# Side-chain changes in a minibinder against a spondin domain-containing protein

An exposed β-strand edge poses a mixed chemical problem: its backbone needs hydrogen-bond partners, while the surrounding side chains range from nonpolar to acidic. Such a site was addressed here with a 77-residue minibinder against a spondin domain-containing protein from Flavobacteriaceae. All structures and binding effects described below were computed, not measured.

Target sequence: MRKLFLTLFVMSMVLYGCGSDDSSGTPPTDDTTDDNGGGPTPSATYRITFRPDFTADNFPDDYPDNPRFSEILVAVHATNSHIFQEGTQASDGVKAVAETGDTAVLVNELSAQGDDDTILFLVTVAGSDGGPTDEQAVTVTIDPEKTSISFISGLSPSPDWFVGVDAQSLVSGNTLVEELEVNLVALDAGTDSGSTYTSPDEPTDPPGLITEIDTPPLGNSSGLSSIIGTVRIERTDI

Starting binder sequence: SEEERERKIRRIITMIRVLIKVLIRAIEEAEGEEEVEFEATEESERGIVTAPEGPYAEIEILLYQIRVNLLRLKKLL

Predicted structure:
């Protein structure tokens, strides 16, 4: 176990180790300011806050014992890339998250995707171990070529149900968003045909597609998918 | 290409500068804590990171991302 004793040492090493003679008292002309002149988007940090809201009051139909969300995978990646996508067949990694809460297969799939530098970070975060409303947060960095964030977490218990954010762009027009919030609904991975939280295993063969769940127990009284939580994304470097 | 390599180097340096700025703020908000418990995980240039928990989680996750970027920079230099 290593102890972090002095952040000052780390700062001195990084700030001066690159051979820069910039004054530390004057910020560089950087791209962290709003630039509507059509220049490239700057690097930035974002706090991602998962706020699950899976309560018995909101989901009264067969509400399960010991509900939780599994270990979370957050990906920072290039646009036009997806870790999952509604209307497509789930990968083995997405299947594993949805059916078992295991992120390792998906991490291996995404990290093996080659030399194009599509993935900037793959960050695993603890799930809602304190219960079905237990918040989790993480701060990640984006750069001008990796401006999309994806999120995935399995719903437990379930046959193959999960929540996620698919490739949320942080670019709006020619600037970075300061803040946004995404409503989460439950998704079916298309890999197990069970219709209740505790259904026995019933592998779907051939596999279906990733779809929103708009029927009981996860549909609302209007026959639409019920909101089961939110992901809030807030810029923190400003 | 050499031009692409140089662009990647500049991008990484810029990202490290942003991370350090945010890290300084996070340390200042921790209000003079003398001892930061930091459980280092194996980090790689692939950017695979496990988010830490606890009162210094924000500082630690920023340090992990800095370390990943330093490893990536070393590979390009």
């Amino acid at each position: 176990m290593r102890k972090l004793f002095l952040t000052l040492f780390v700062m001195s090493m990084v700030l001066y180790g690159c051979g820069s003679d910039d004054s530390s008292g004057t910020p560089p002309t950087d791209d962290t300011t709003d630039d509507n002149g059509g220049g490239p988007t700057p690097s930035a940090t974002y706090r991602i806050t998962f706020r699950p809201d899976f309560t018995a009051d909101n989901f009264p139909d067969d509400y399960p014992d010991n509900p939780r969300f599994s270990e979370i995978l957050v990906a920072v990646h290039a646009t036009n890339s997806h870790i999952f996508q509604e209307g497509t067949q789930a990968s083995d990694g997405v299947k594993a998250v949805a059916e078992t809460g295991d992120t390792a297969v998906l991490v291996n799939e995404l990290s093996a995707q080659g030399d194009d530098d599509t993935i900037l970070f793959l960050v695993t975060v603890a799930g809602s171990d304190g219960g079905p409303t237990d918040e989790q947060a993480v701060t990640v960095t984006i750069d001008p070529e990796k401006t999309s964030i994806s999120f995935i977490s399995g719903l437990s218990p379930s046959p193959d149900w999960f929540v996620g954010v698919d490739a949320q762009s942080l670019v709006s027009g020619n600037t970075l968003v300061e803040e946004l919030e995404v409503n989460l609904v439950a998704l079916d991975a298309g890999t197990d045909s069970g219709s209740t939280y505790t259904s026995p295993d019933e592998p779907t063969d051939p596999p279906g597609l990733i779809t929103e769940i708009d029927t009981p127990p996860l549909g609302n009284s209007s026959g639409l998918s019920s909101i089961i939580g939110t992901v809030r994304i807030e810029r923190t470097d400003i | 290409s050499e031009e692409e390599r140089e662009r990647k180097i500049r991008r990484i340096i810029t990202m490290i500068r942003v991370l350090i700025k945010v890290l300084i703020r996070a340390i200042e908000e921790a209000e003079g804590e003398e001892e930061v418990e930091f459980e280092a995980t194996e980090e790689s240039e692939r950017g695979i990171v496990t988010a830490p928990e606890g009162p210094y989680a924000e500082i630690e996750i920023l340090l992990y991302q800095i370390r990943v970027n330093l490893l990536r920079l070393k590979k390009l230099l």

In the starting model, binder residues Gly47 to Ala51 paired backbone to backbone with target Leu122 and Thr124. The binder's first helix ran from target Asp143 and Glu145, past Thr141, to Thr236 and Asp237. Its third helix lay against target Leu120, Phe121 and the strand from Val138 to Thr141. Each round altered the best design so far, called the template, and was compared with it.

## 1. Leu19Thr/Phe38Val

Leu19Thr/Phe38Val was predicted to strengthen binding greatly and became the template. In the first helix, Leu19 had rested against target Thr141, and the new threonine hydrogen-bonded to that residue. The loop residue Phe38 had contacted target Leu4, whereas valine found no lasting partner. Binder Arg72 also gained packing against target Leu120, and binder Arg11 lost its contact with target Pro144. A small hydroxyl side chain plausibly suited the polar Thr141 better than leucine did, but neither change was tested alone.

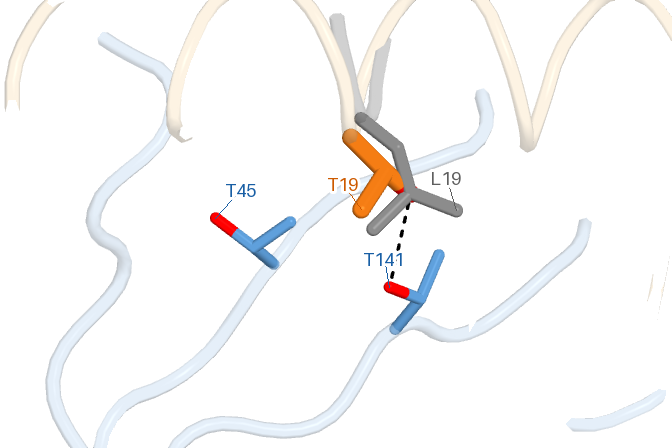
Leu19Thr beside target Thr45 and Thr141, with the old side chain in gray, the new one in orange and target residues in blue. These views use one predicted model apiece and draw its polar contacts as dashes; the text counts only contacts that most of the models share.

## 2. Arg72Lys

Arg72Lys ranked far worse, and the template was retained. From the third helix, arginine had packed against target Leu120 and hydrogen-bonded to its backbone, but lysine only grazed it. In the same helix, Glu58 lost its hydrogen bond to target Thr139, and Ile61 lost contact with target Val138. Since the charge was preserved, the reach and hydrogen-bonding geometry of the guanidinium group probably mattered.

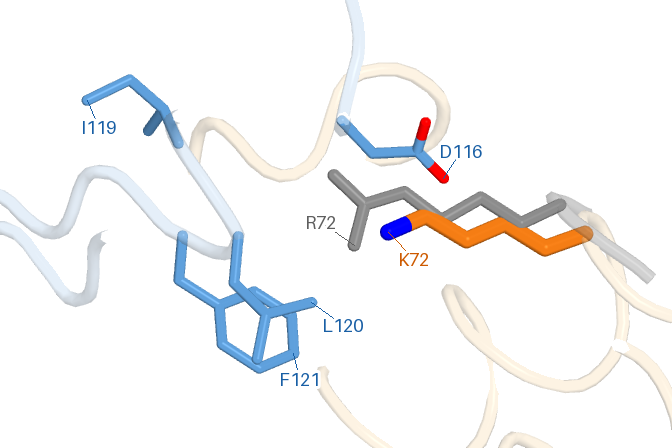
Arg72Lys with target Asp116, Ile119, Leu120 and Phe121.

## 3. Ile13Val/Glu34Pro

The predicted effect of Ile13Val/Glu34Pro was positive, and both changes were carried forward. Ile13, in the first helix, had brushed target Gly17 and Asp21, and Glu34, in a loop, had brushed target Arg2. Neither replacement kept a persistent contact, so the interface did not explain the gain. Proline may have stiffened the loop, although its contribution was not isolated.

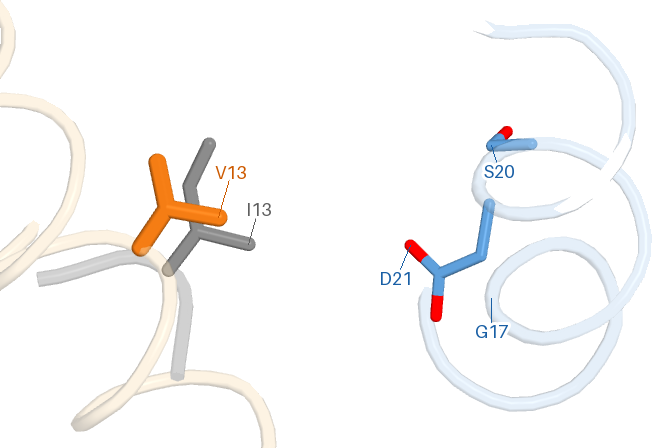
Ile13Val with target Gly17, Ser20 and Asp21.

## 4. Thr14Asp

Thr14Asp left predicted binding essentially unchanged and was not adopted. The first-helix threonine had made only slight contact with target Ser43. Aspartate formed a hydrogen bond to it, and the binder shifted on the target. The new bond may have done little more than repay the cost of stripping water from a carboxylate.

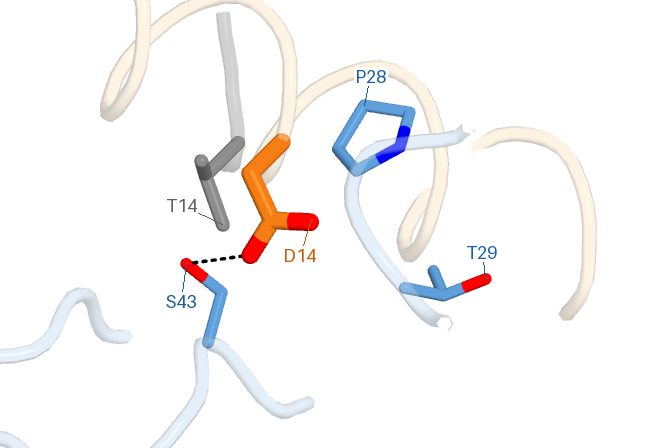
Thr14Asp with target Pro28, Thr29 and Ser43.

## 5. Val36Arg/Gly47Trp

Val36Arg/Gly47Trp was predicted to weaken binding greatly and was set aside. Loop position 36 had no stable target contact with either side chain. At position 47, tryptophan kept glycine's backbone hydrogen bond to target Leu122 and added packing against target Ser111, Gly114, Asp115, Ile119 and Leu122. Binder Arg11 gained a salt bridge to target Asp116, while binder Lys8 lost one to target Asp117. The broader contact thus brought no net benefit. Glycine may allow a backbone conformation that is strained with tryptophan, but a cost from Val36Arg could not be excluded.

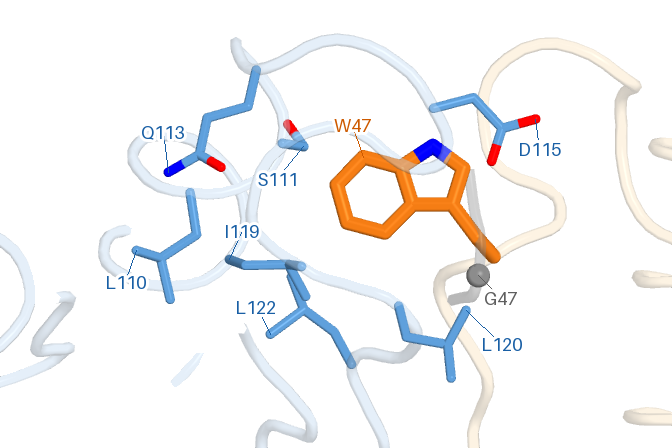
Gly47Trp among target residues including Ser111, Asp115, Ile119 and Leu122.

## 6. Val68Phe/Arg72Phe

Val68Phe/Arg72Phe, in the third helix, ranked worse than the template and was dropped. Phe68 lay against target Phe121, as valine had. Phe72 lost both the packing and the hydrogen bond that arginine had made with target Leu120. The binder moved, and its Arg11 no longer paired with target Asp143. A phenyl ring cannot replace arginine as a hydrogen-bond donor, so the result was consistent with round 2, though the added bulk at position 68 may also have contributed.

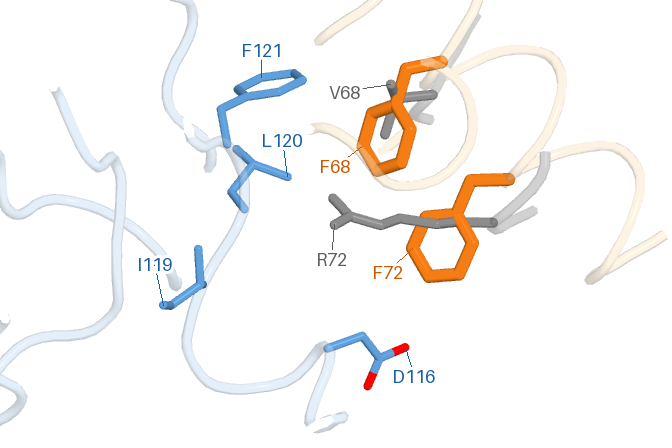
Val68Phe/Arg72Phe with target Asp116, Ile119, Leu120 and Phe121.

## 7. Arg11Tyr/Arg46Leu

The predicted effect of Arg11Tyr/Arg46Leu was neutral, so the template stood. In the first helix, Arg11 had formed salt bridges with target Asp143 and Glu145, but it also lay near the like charge of target Lys146. With the binder repositioned, tyrosine packed against target Pro144 and Glu145. In the second helix, Leu46 preserved packing against target Ser111 without arginine's hydrogen bond. New packing and relief of repulsion may have offset the lost polar interactions.

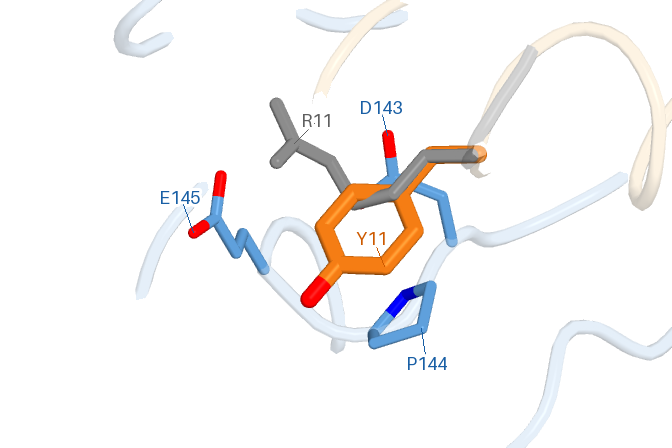
Arg11Tyr with target Asp143, Pro144 and Glu145, the old binder superimposed on the new pose.

## 8. Thr50Ile

Thr50Ile ranked about level with the template and was not kept. Threonine, in the binder's strand, had hydrogen-bonded to target Thr124, which isoleucine scarcely reached. Elsewhere, binder Arg72 gained a salt bridge to target Asp116. Threonine and isoleucine are both β-branched and suit strands, which may have mattered more here than the hydroxyl group.

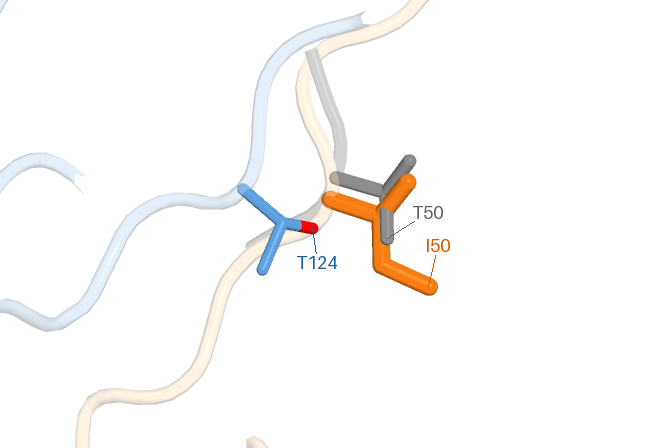
Thr50Ile beside target Thr124.

## 9. Ala51Thr

Ala51Thr had a negative predicted effect and was not carried forward. Just beyond the binder's strand, alanine had made a backbone hydrogen bond with target Thr124 and nestled against target Val125. Threonine made only glancing contact with target Thr124 and Ala126. The binder shifted, and its Gly47 lost the backbone bond to target Leu122. The branched side chain apparently fitted poorly, loosening the strand pairing at both ends.

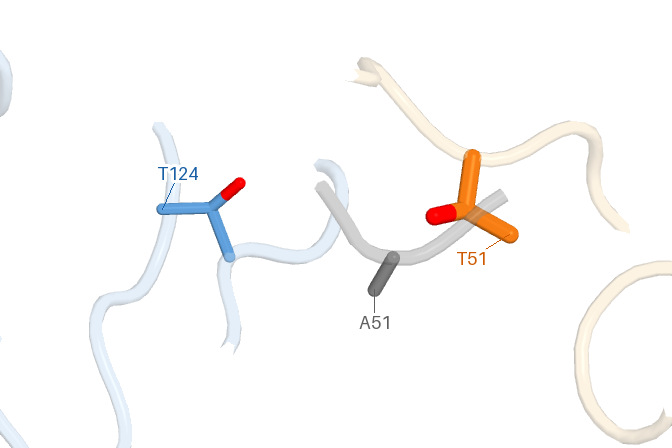
Ala51Thr beside target Thr124, the old binder superimposed on the new pose.

## 10. Lys21Asn/Val22Leu

Lys21Asn/Val22Leu ranked far worse, leaving the template in place. In the first helix, Lys21 had contacted target Asp237 and hydrogen-bonded to its backbone, while Val22 had packed against target Thr45 and Asp237. The variant could not be placed reliably on the target, so its contacts were unknown. Asparagine may have been too short, or leucine too large, but both explanations remained conjecture.

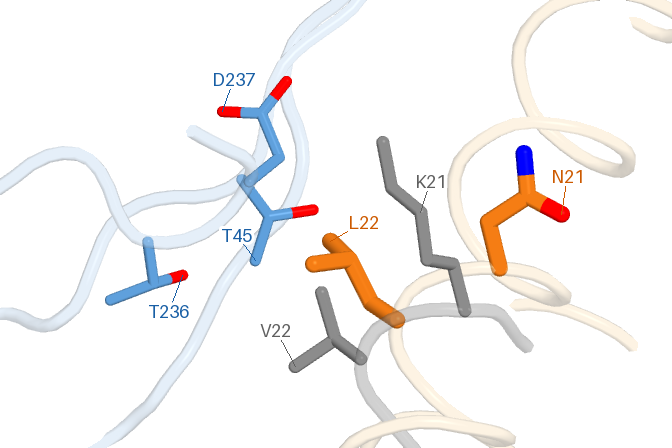
Lys21Asn/Val22Leu with target Thr45, Thr236 and Asp237.

## 11. Arg25Val

For Arg25Val, the predicted effect was strongly negative, and the change was rejected. Arginine had reached from the first helix to hydrogen-bond with the backbone of target Thr236, whereas valine had no consistent contact. Binder Lys8 also lost its salt bridge to target Asp117, and binder Glu53 came near the like-charged target Asp129. This single change suggested that a long hydrogen-bond donor helped to anchor this end of the helix.

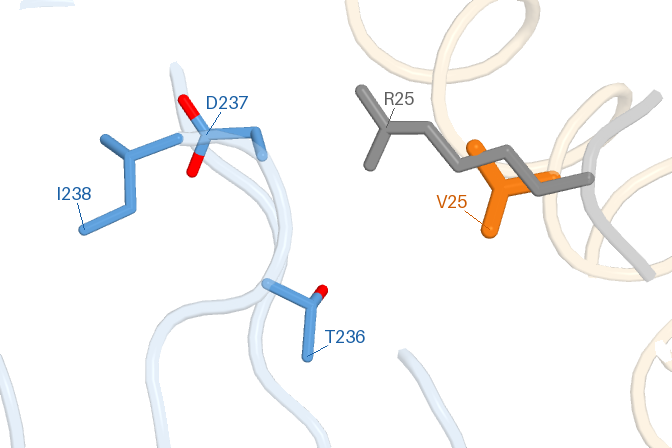
Arg25Val with target Thr236, Asp237 and Ile238.

## 12. Arg67Ile

Arg67Ile was predicted to strengthen binding and entered the template. Neither side chain at this third-helix position stayed in contact with the target, although the binder's placement changed. Direct contacts therefore offered no explanation. An effect on the binder's own packing or charge was possible.

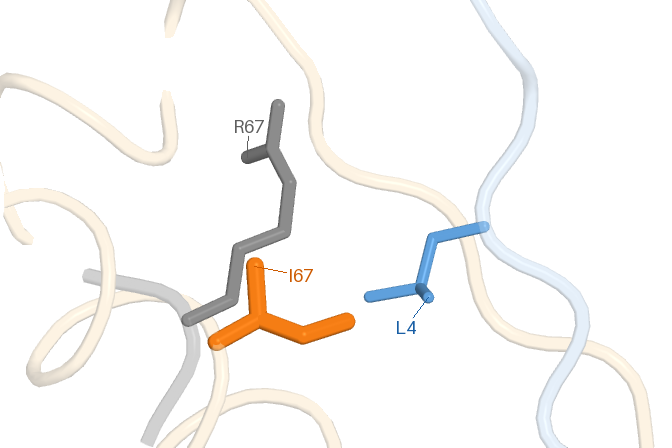
Arg67Ile with target Leu4.

## 13. Arg17Glu

Arg17Glu made no appreciable difference to the ranking and was not retained. The first-helix arginine had lightly touched target Leu15 and Thr33, and glutamate had no regular partner. As the binder shifted, its Glu58 gained packing against target Thr139, while its Met15 lost contact with target Ile142. Tolerance of a charge reversal suggested that position 17 was peripheral.

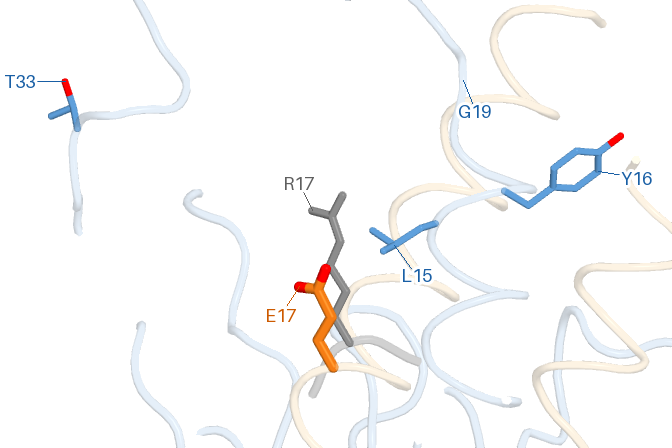
Arg17Glu with target Leu15, Tyr16, Gly19 and Thr33.

## 14. Arg17Tyr/Glu37Arg

Arg17Tyr/Glu37Arg was predicted to bind about as well as the template, which was kept. Tyr17 made no sustained target contact, nor did loop position 37 before or after the change. The binder moved, and its Lys21 lost the hydrogen bond to the backbone of target Asp237. That bond therefore seemed dispensable, and its loss alone was unlikely to explain round 10.

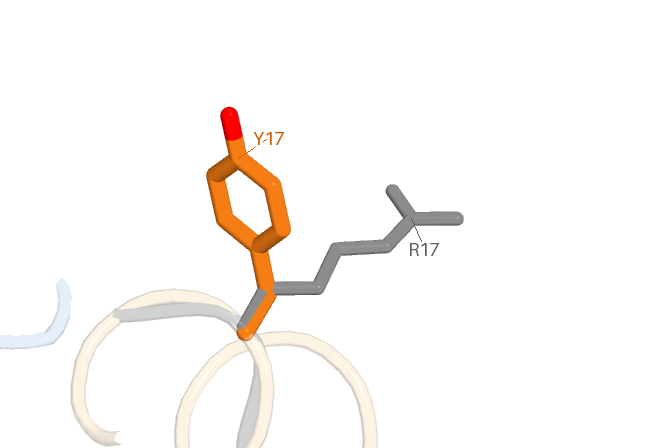
Arg17Tyr, with the old binder superimposed on the new pose and no target residue near enough to be drawn.

## 15. Val38Met/Arg46Val

Val38Met/Arg46Val had a large negative predicted effect and was discarded. Met38 extended from its loop to graze target Arg2, where valine had made no lasting contact. Val46 lost arginine's packing against target Ser111, and in the shifted complex binder Ile48 also parted from Ser111. Leucine had preserved the position 46 contact in round 7, so the shorter, β-branched valine may have lacked reach or suited the helix poorly. A contribution from Met38 could not be separated.

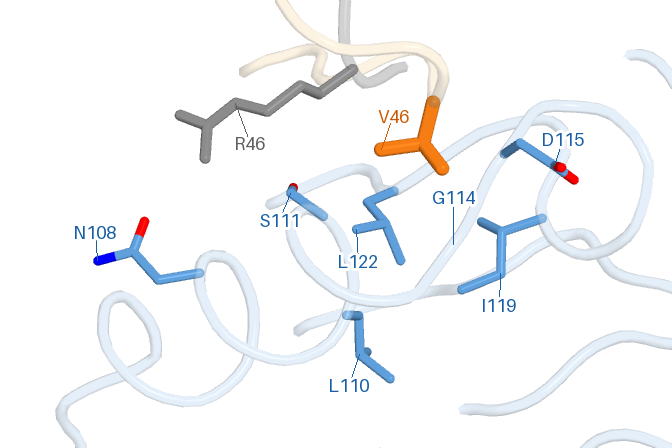
Arg46Val among target residues including Asn108, Ser111, Asp115 and Leu122.

## The final design and the preferences of the site

The best design overall was the template established in round 12. It carried Ile13Val/Leu19Thr/Glu34Pro/Phe38Val/Arg67Ile, ranked far better than the start and had a confidently predicted interface.

Final binder sequence: SEEERERKIRRIVTMIRVTIKVLIRAIEEAEGEPEVEVEATEESERGIVTAPEGPYAEIEILLYQIIVNLLRLKKLL

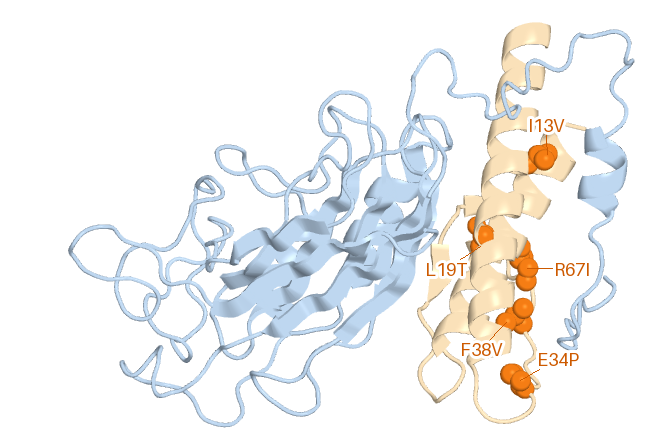
The final complex, with the target in pale blue, the binder in pale orange and side chains that differ from the start as orange spheres.

The predictions favored a binder whose residues 47 to 51 paired with the backbone of target Leu122 and Thr124, with small residues, Gly47 and Ala51, at the ends. They also favored Arg25 and Arg72 as long donors to the backbone of target Thr236 and Leu120, respectively. Paired changes gave less direct support for Thr19 opposite target Thr141, for Lys21 and Val22 together beside target Asp237, for valine at position 38, and for a side chain at position 46 long enough to reach target Ser111. Binder Met15, Val18, Ile48, Ile61 and Val68 supplied nonpolar packing, and Gln65 hydrogen-bonded to target Thr139 and Thr141, though none of these was varied alone.

Binder positions 11, 14, 17, 37 and 50 tolerated the changes tried, while Ile67 and the Val13/Pro34 pair were favored without any stable target contact. The predictions argued against lysine at position 72, valine at position 25 and threonine at position 51. Less directly, they also disfavored valine at position 46, phenylalanines at positions 68 and 72 together, and tryptophan at position 47, even though it touched more of the target.